A phenylalanine flanked by aspartates, a lysine and an arginine marks this site on a NERD domain-containing protein from Nocardioides.

Target sequence: MAELAATDVDLVIERALADLPFDDWQVVDTRGAAKGLRADFVVVGPPGVFVIECGVPHVKDRARAKQLMRLLDAAHGVADLAGVRRDEVHPVLCLTGAEPEDSWNRGVTVCGTVNLADTLVFKRDRLERAEVVAAAATLDKALLAAAGRGKHRA

Starting binder, a 64-residue minibinder: SIDEEQLEFVPEFPPETRAVLRQLRSDFRRAARAAGRRPIDDPDGLEREFFVLLKQRAAEIRAQ

Computed backbone of the complex, before any changes:
Amino acid sequence: MAELAATDVDLVIERALADLPFDDWQVVDTRGAAKGLRADFVVVGPPGVFVIECGVPHVKDRARAKQLMRLLDAAHGVADLAGVRRDEVHPVLCLTGAEPEDSWNRGVTVCGTVNLADTLVFKRDRLERAEVVAAAATLDKALLAAAGRGKHRA
Amino acid sequence: SIDEEQLEFVPEFPPETRAVLRQLRSDFRRAARAAGRRPIDDPDGLEREFFVLLKQRAAEIRAQ
């Protein structure tokens, strides 16, 4: 987070919006959400709720482990807010730069910017269309209210 | 259900082709929904059907 510029995260969100199919997918920018729910953005689609943090590929193992644990905790908090089951929420670490070699660590899916949409779209479906719409609406309200408190002065 | 081993060939394609394959997934979801087929009712069957279509489409693209 601290090593990524806001414009780098903007580019990842723009790419997700461009690469995800129009119909069944919602993208919610969650920067500025409460600490326990912090992620860069959330994507909701037929496979569930993806809680996405953007990062750099080269960090020390201990720092990575802490990052993954915090992301997993944030994903569980988002699941509670959205009213979805824990197996319908997917923590994702999206590494900018070179495509990473591995795809899964400590319950967190790890991917690169170039294959983020593939990572999401091909997962097994878990939600009906109505559930996707409802989860996205609930999250948008809850996360916007939290972000709105931080963004009023900006 | 489709596992990641069955999808290992997708990254071999350029970005434009991967976009076509993602659209195939979306079109399949839409068609299944229009036919009243819900993921919870037949998750393994729907996944196997999609996988067959995906491999067929990928083979067609490679033959070009």
């Amino acid at each position: 987070m601290a090593e990524l510029a806001a414009t780098d995260v903007d580019l990842v969100i723009e790419r997700a919006l461009a690469d995800l199919p129009f119909d069944d997918w919602q993208v919610v920018d969650t920067r500025g959400a409460a600490k326990g729910l912090r992620a860069d953005f959330v994507v909701v689609g037929p496979p569930g709720v993806f809680v996405i943090e953007c990062g750099v590929p080269h960090v020390k193992d201990r720092a990575r482990a802490k990052q993954l644990m915090r992301l997993l905790d944030a994903a569980h908090g988002v699941a509670d807010l959205a009213g979805v089951r824990r197996d319908e929420v997917h923590p994702v670490l999206c590494l900018t730069g070179a495509e990473p070699e591995d795809s899964w660590n400590r319950g967190v899916t790890v991917c690169g910017t170039v294959n983020l949409a593939d990572t999401l779209v091909f997962k097994r479906d878990r939600l009906e269309r109505a559930e996707v719409v409802a989860a996205a609406a609930t999250l948008d309200k809850a996360l916007l209210a939290a972000a709105g408190r931080g963004k009023h002065r900006a | 259900s489709i596992d990641e081993e069955q999808l290992e060939f997708v990254p071999e394609f350029p970005p434009e082709t991967r976009a076509v394959l993602r659209q195939l997934r979306s079109d399949f979801r839409r068609a299944a929904r229009a036919a009243g087929r819900r993921p919870i009712d037949d998750p393994d069957g729907l996944e196997r059907e999609f996988f067959v279509l995906l491999k067929q489409r990928a083979a067609e693209i490679r033959a070009q």

The binder's first helix, second helix and third helix all met that phenylalanine, target F122, while its arginines paired with nearby acids. Each mutant was compared with the reference, the best design up to that point. All structures and binding effects were computed, and none was measured.

## Mutant 1: S1→D, P39→D

Binder S1 grazed target R124, and P39, in the loop before helix 3, rested on target D125. The pair was predicted to be severely damaging. No reliable pose emerged, though an aspartate beside D125 might be repelled.

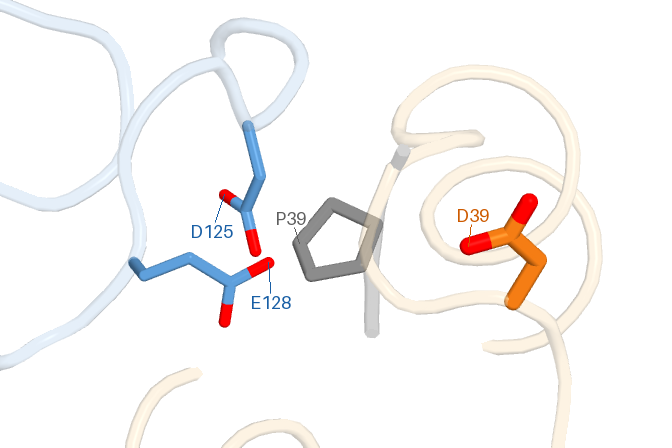
P39→D overlaid on the reference pose near target D125 and E128, with the old side chain gray, the new one orange and target residues blue. Throughout, dashed lines are the polar contacts of just the one model drawn; the text counts only contacts that most of the models share.

## Mutant 2: R18→W, R38→H

R18, on helix 2, formed a salt bridge with target D118, and loop residue R38 lay against target E128. Predicted affinity fell steeply. The model could not place the binder confidently; removing positive charge beside these acids was a plausible cause.

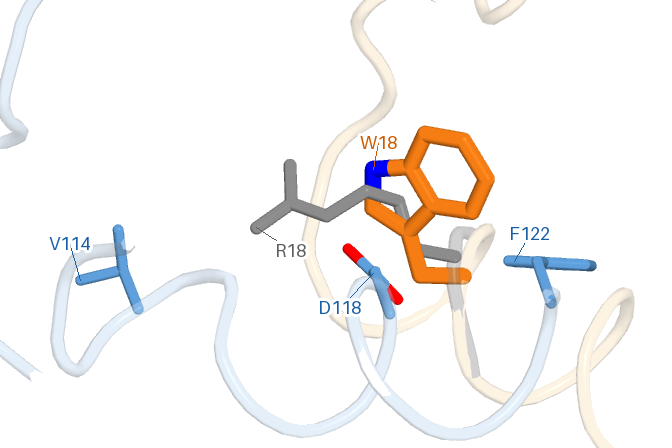
R18→W overlaid on the reference pose near target V114, D118 and F122.

## Mutant 3: D3→E, P43→G

D3, on helix 1, had no stable contact, and P43, on helix 3, skimmed target R124. This mutant ranked better and became the reference. E3 formed a salt bridge with target K123 and a hydrogen bond to the R124 backbone, while G43 remained peripheral. Glutamate's extra reach may have helped, although neither mutation was tested alone.

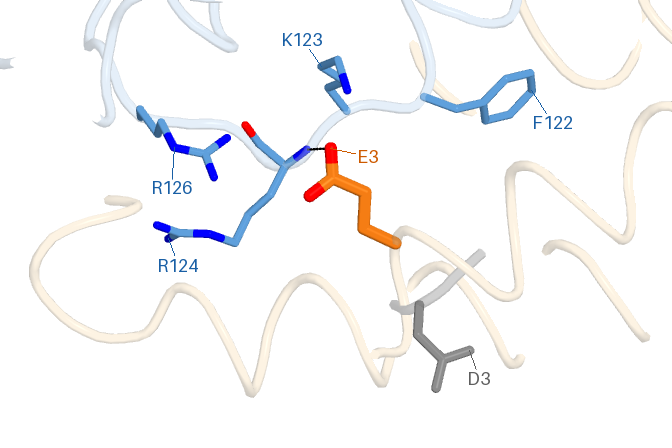
D3→E with target K123, R124 and R126.

## Mutant 4: P11→L, D44→E

P11, on helix 1, brushed target E99, whereas D44, on helix 3, had no lasting contact. The combination was predicted to be strongly advantageous and was carried forward. L11 packed on target N115 and D118, and E44 stayed clear. Binder L7 also reached target D118 and T119, and R18 hydrogen-bonded to the target's V114 backbone. Replacing proline may have let helix 1 settle closer.

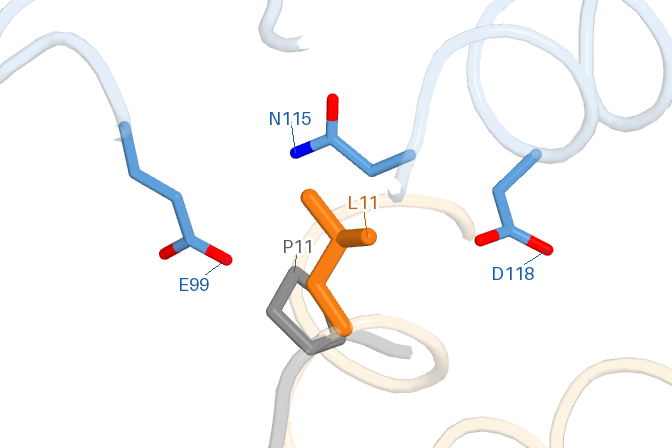
P11→L with target E99, N115 and D118.

## Mutant 5: L7→F, E47→P

L7 lay on target D118 and T119, and E47, on helix 3, against R124. By the model, the mutant was much less likely to bind. F7 kept the same partners, but P47 lost contact and binder E3 lost a salt bridge to target R126. Proline may have distorted helix 3.

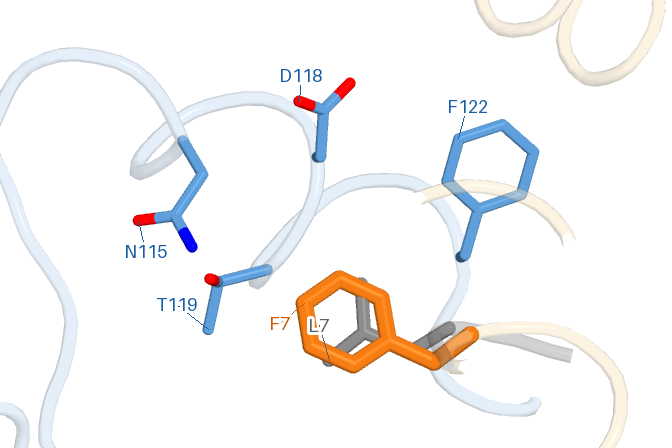
L7→F with target D118, T119 and F122.

## Mutant 6: E4→D, I40→R, E47→D

E4, on helix 1, had no steady partner, loop residue I40 grazed target E128, and E47 touched R124. Predicted affinity rose, making this the reference. R40 formed salt bridges with target E88 and E131 despite nearby R85; D47 stayed on R124, and D4 remained free. The new charge pairs offered a likely explanation, though their effect was not isolated.

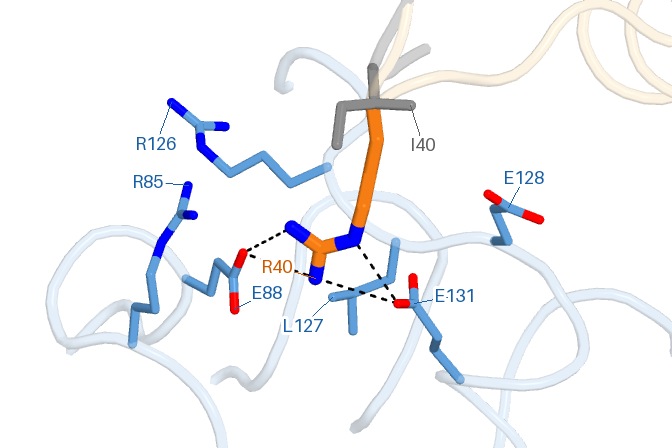
I40→R with target R85, E88 and E131.

## Mutant 7: R22→E, R33→K, E44→Y

On helix 2, R22 paired with target D118 and lay across A117, V121 and F122, while R33 paired with D24. E44 by now touched target R124. The set was predicted to be highly deleterious. No dependable pose was found, perhaps because E22 would confront D118 with like charge.

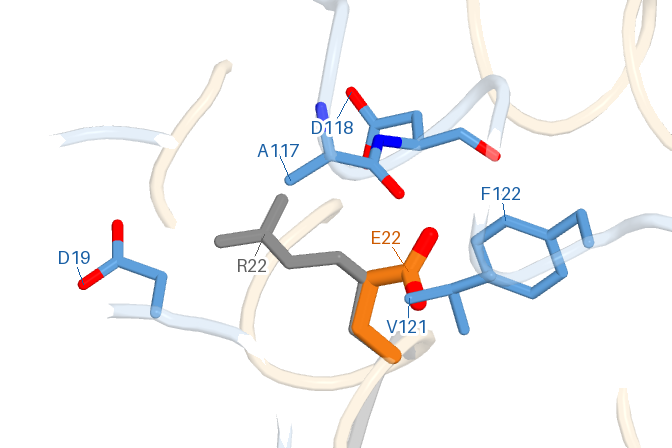
R22→E overlaid on the reference pose near target D118, V121 and F122.

## Mutant 8: V10→F, E44→A

V10, on helix 1, packed against target F122, and E44 against R124. The mutant ranked far worse. F10 touched both D118 and F122, while A44 scarcely reached R124. Crowding by the ring or loss of the acid could have been responsible, but the contacts did not settle it.

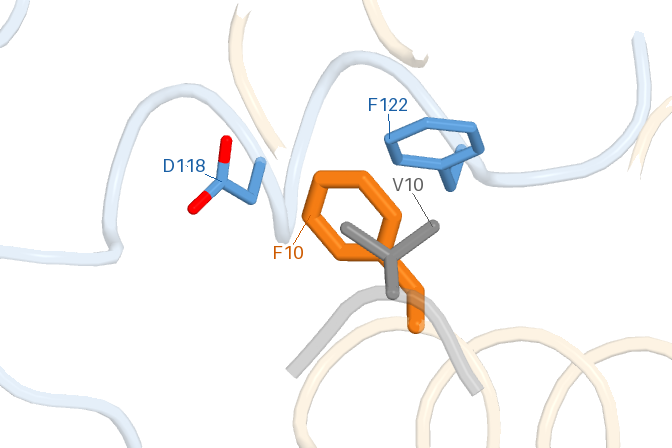
V10→F with target D118 and F122.

## Mutant 9: E8→I, R18→H, E44→D

E8, on helix 1, sat near the like-charged target D102. R18 engaged target D118 and V114, and E44 touched R124. Predicted affinity fell sharply. I8 withdrew from the target and D44 gained a salt bridge to R124, but H18 offered D118 a hydrogen bond in place of a salt bridge and missed V114. Shorter, mostly neutral histidine probably stood in poorly for arginine.

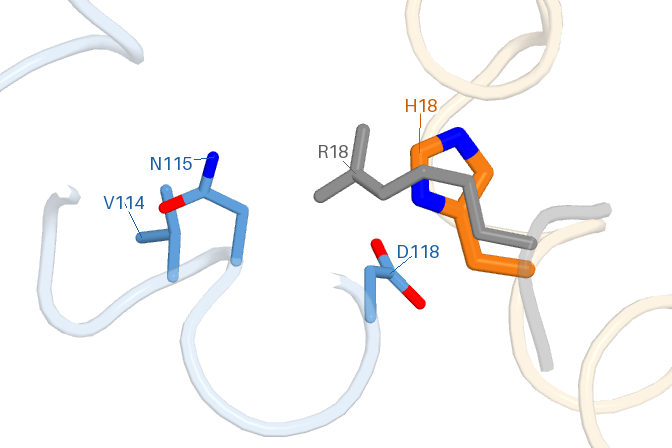
R18→H with target V114, N115 and D118.

## Mutant 10: L21→S, R25→V, R40→Y

On helix 2, L21 skimmed target F122, while R25 packed on V121 and paired with D125. R40 bridged to target E88 and E131. These mutations were predicted to be very damaging. The pose became uncertain, possibly through loss of the arginines' salt bridges.

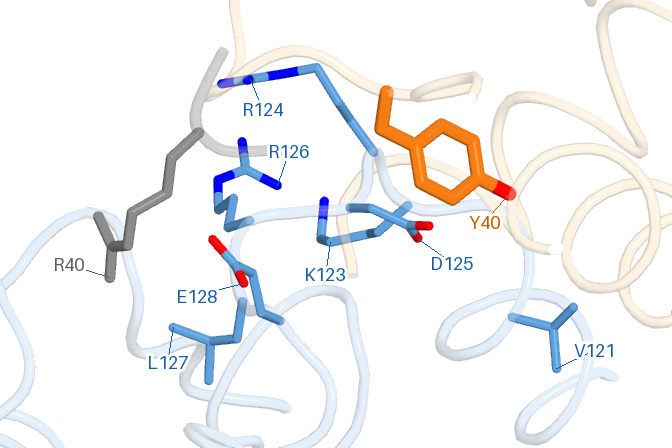
R40→Y overlaid on the reference pose near target D125, R126 and E128.

## Mutant 11: V10→M, R22→E

Both V10 and R22 rested on target F122, with R22 also bridging to D118. The model judged binding far less likely. It gave no confident pose, as in mutant 7, which again cast suspicion on the charge reversal.

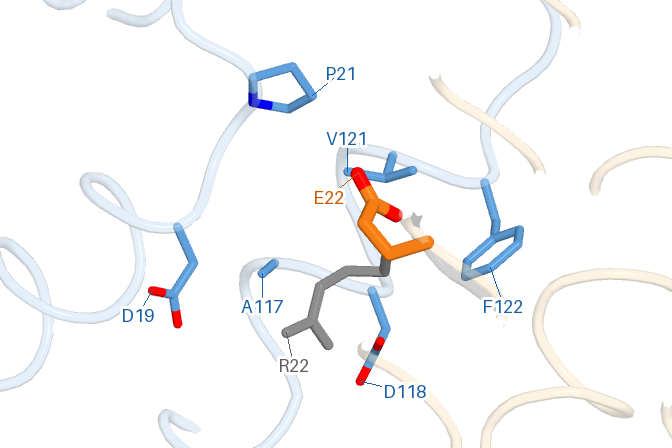
R22→E overlaid on the reference pose near target D19, D118 and F122.

## Mutant 12: L21→R, R22→P

L21 lay at the edge of target F122, and R22 spanned D118, V121 and F122. The mutant ranked much worse. Its placement was unresolved. Proline would remove the salt bridge and could kink helix 2, and an arginine next door apparently did not compensate.

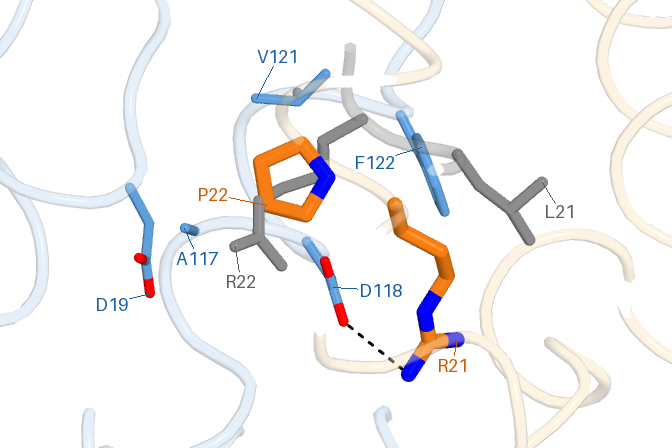
R22→P and L21→R with target D118, V121 and F122.

## Mutant 13: R18→V, R25→F

R18 and R25 formed salt bridges with target D118 and D125, respectively. The exchange was predicted to be strongly deleterious. No trustworthy pose resulted, plausibly because nonpolar side chains cannot pair with those acids.

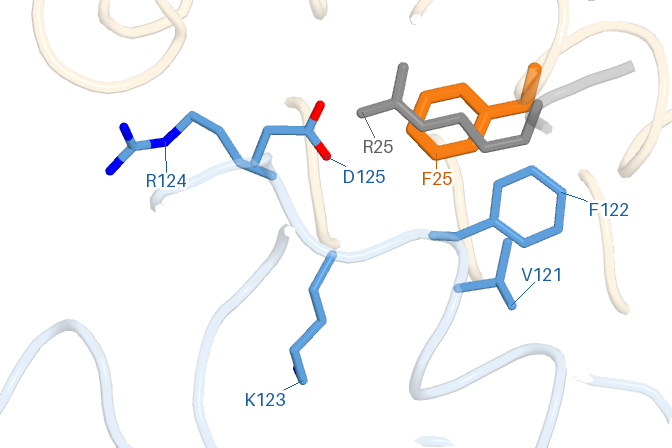
R25→F with target V121, F122 and D125.

## Mutant 14: R22→M, R38→K

R22 combined packing around target F122 with its D118 salt bridge, and R38 touched E128. Predicted affinity dropped steeply. K38 kept its contact, while M22 retained A117, D118 and V121 but lost F122 and the salt bridge. A long, uncharged chain seemed insufficient.

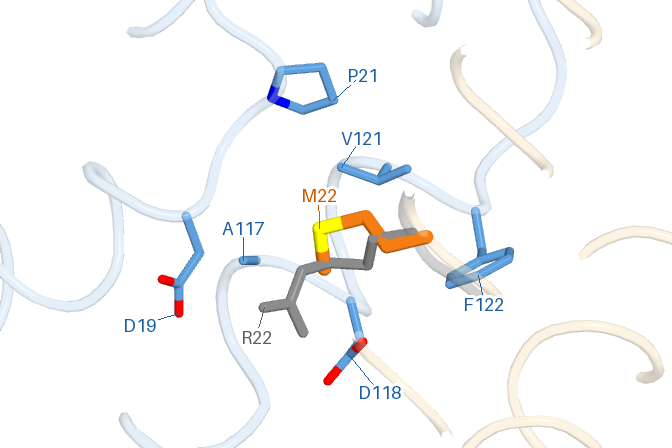
R22→M with target A117, D118, V121 and F122.

## Mutant 15: L21→I, R22→K, R38→Y

L21 grazed target F122, R22 covered A117, D118, V121 and F122, and R38 met E128. This mutant ranked far below the reference. I21 packed on F122, Y38 stayed on E128, and K22 kept the salt bridge but missed A117. Binder R18 also lost its V114 hydrogen bond. Charge alone may not replace arginine's broad, flat tip, though the other mutations clouded that inference.

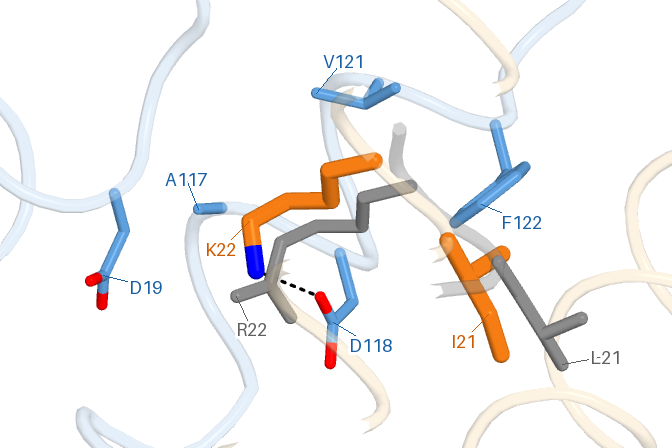
R22→K and L21→I with target A117, D118 and F122.

## Mutant 16: R18→F, D47→T

R18 engaged target D118 and the V114 backbone, and D47 lay against R124. Together the mutations were predicted to be heavily damaging. F18 still packed on D118 but made neither polar bond, and T47 hardly reached R124. Lost charge complementarity at either position could have contributed.

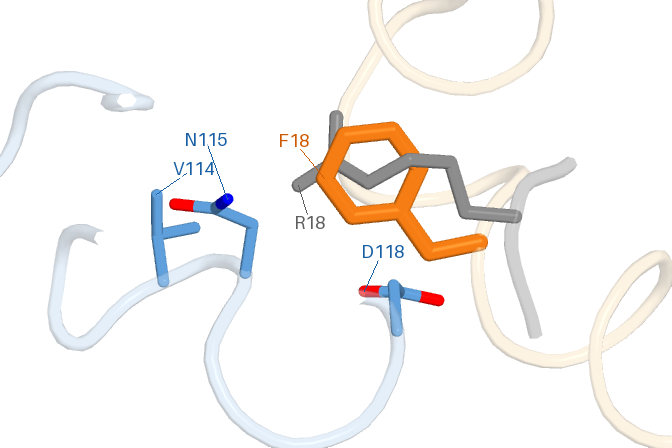
R18→F with target V114, N115 and D118.

## Mutant 17: R22→G, R33→V, R40→I

R22 paired with target D118, R33 with D24, and R40 with E88 and E131. Binding was far less likely, by the model. G22 barely met V121 and F122, V33 lost contact, and I40 lay along target D125 to E128. That packing apparently could not offset the missing salt bridges.

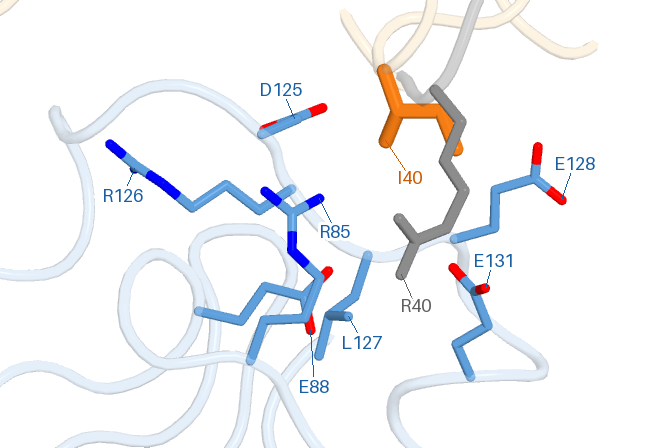
R40→I with target E88, D125, E128 and E131.

## Mutant 18: R22→H, E44→Q

R22 packed around target F122 and bridged to D118, while E44 touched R124. Predicted affinity fell a long way. H22 preserved the packing, with a hydrogen bond replacing the salt bridge, and Q44 lost contact. Shape without charge seemed inadequate, though either mutation might have been responsible.

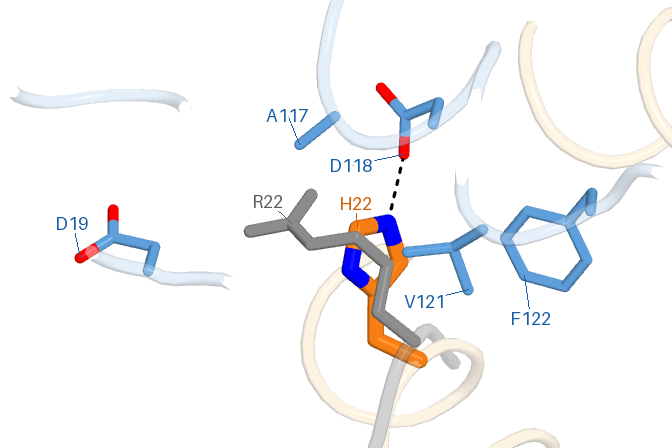
R22→H with target A117, D118, V121 and F122.

## What the predictions favor

Mutant 6 was the best design, ranking far above the start with a confidently modelled interface. It carried D3→E, E4→D, P11→L, I40→R, P43→G, D44→E and E47→D.

Final sequence: SIEDEQLEFVLEFPPETRAVLRQLRSDFRRAARAAGRRPRDDGEGLDREFFVLLKQRAAEIRAQ

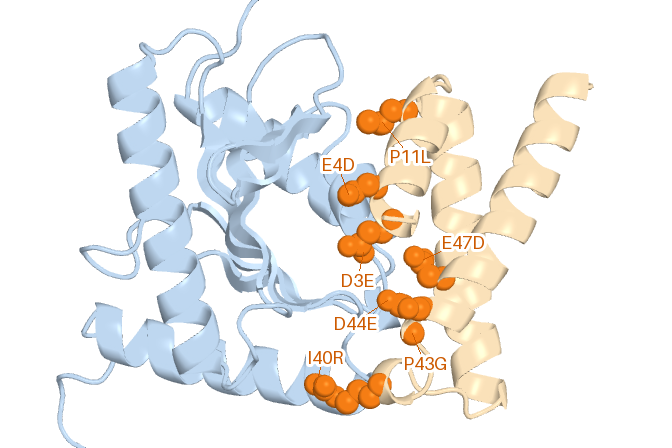
The final complex, with the target pale blue, the binder pale orange and side chains that differ from the start as orange spheres.

The predictions favored binder arginines facing the target's acids: R18 and R22 at D118, R25 and R29 at D125, R33 at D24, and R40 at E88 and E131. Every mutant that replaced R18 or R22 ranked far worse, even with lysine at 22. Because mutations always came in groups, individual preferences remained inferences, and R29 was never varied.

Nonpolar packing complemented those charges, with binder V10 and F50 on target F122, and leucines at 7 and 11 along target D102, N115, D118 and T119. The target's basic stretch around K123, R124 and R126 appeared to suit the binder acids E3, E44 and D47. The predictions argued against acids at binder positions 22 and 39, larger side chains at 7 and 10, proline within the contacting helices, and trading salt bridges for packing alone.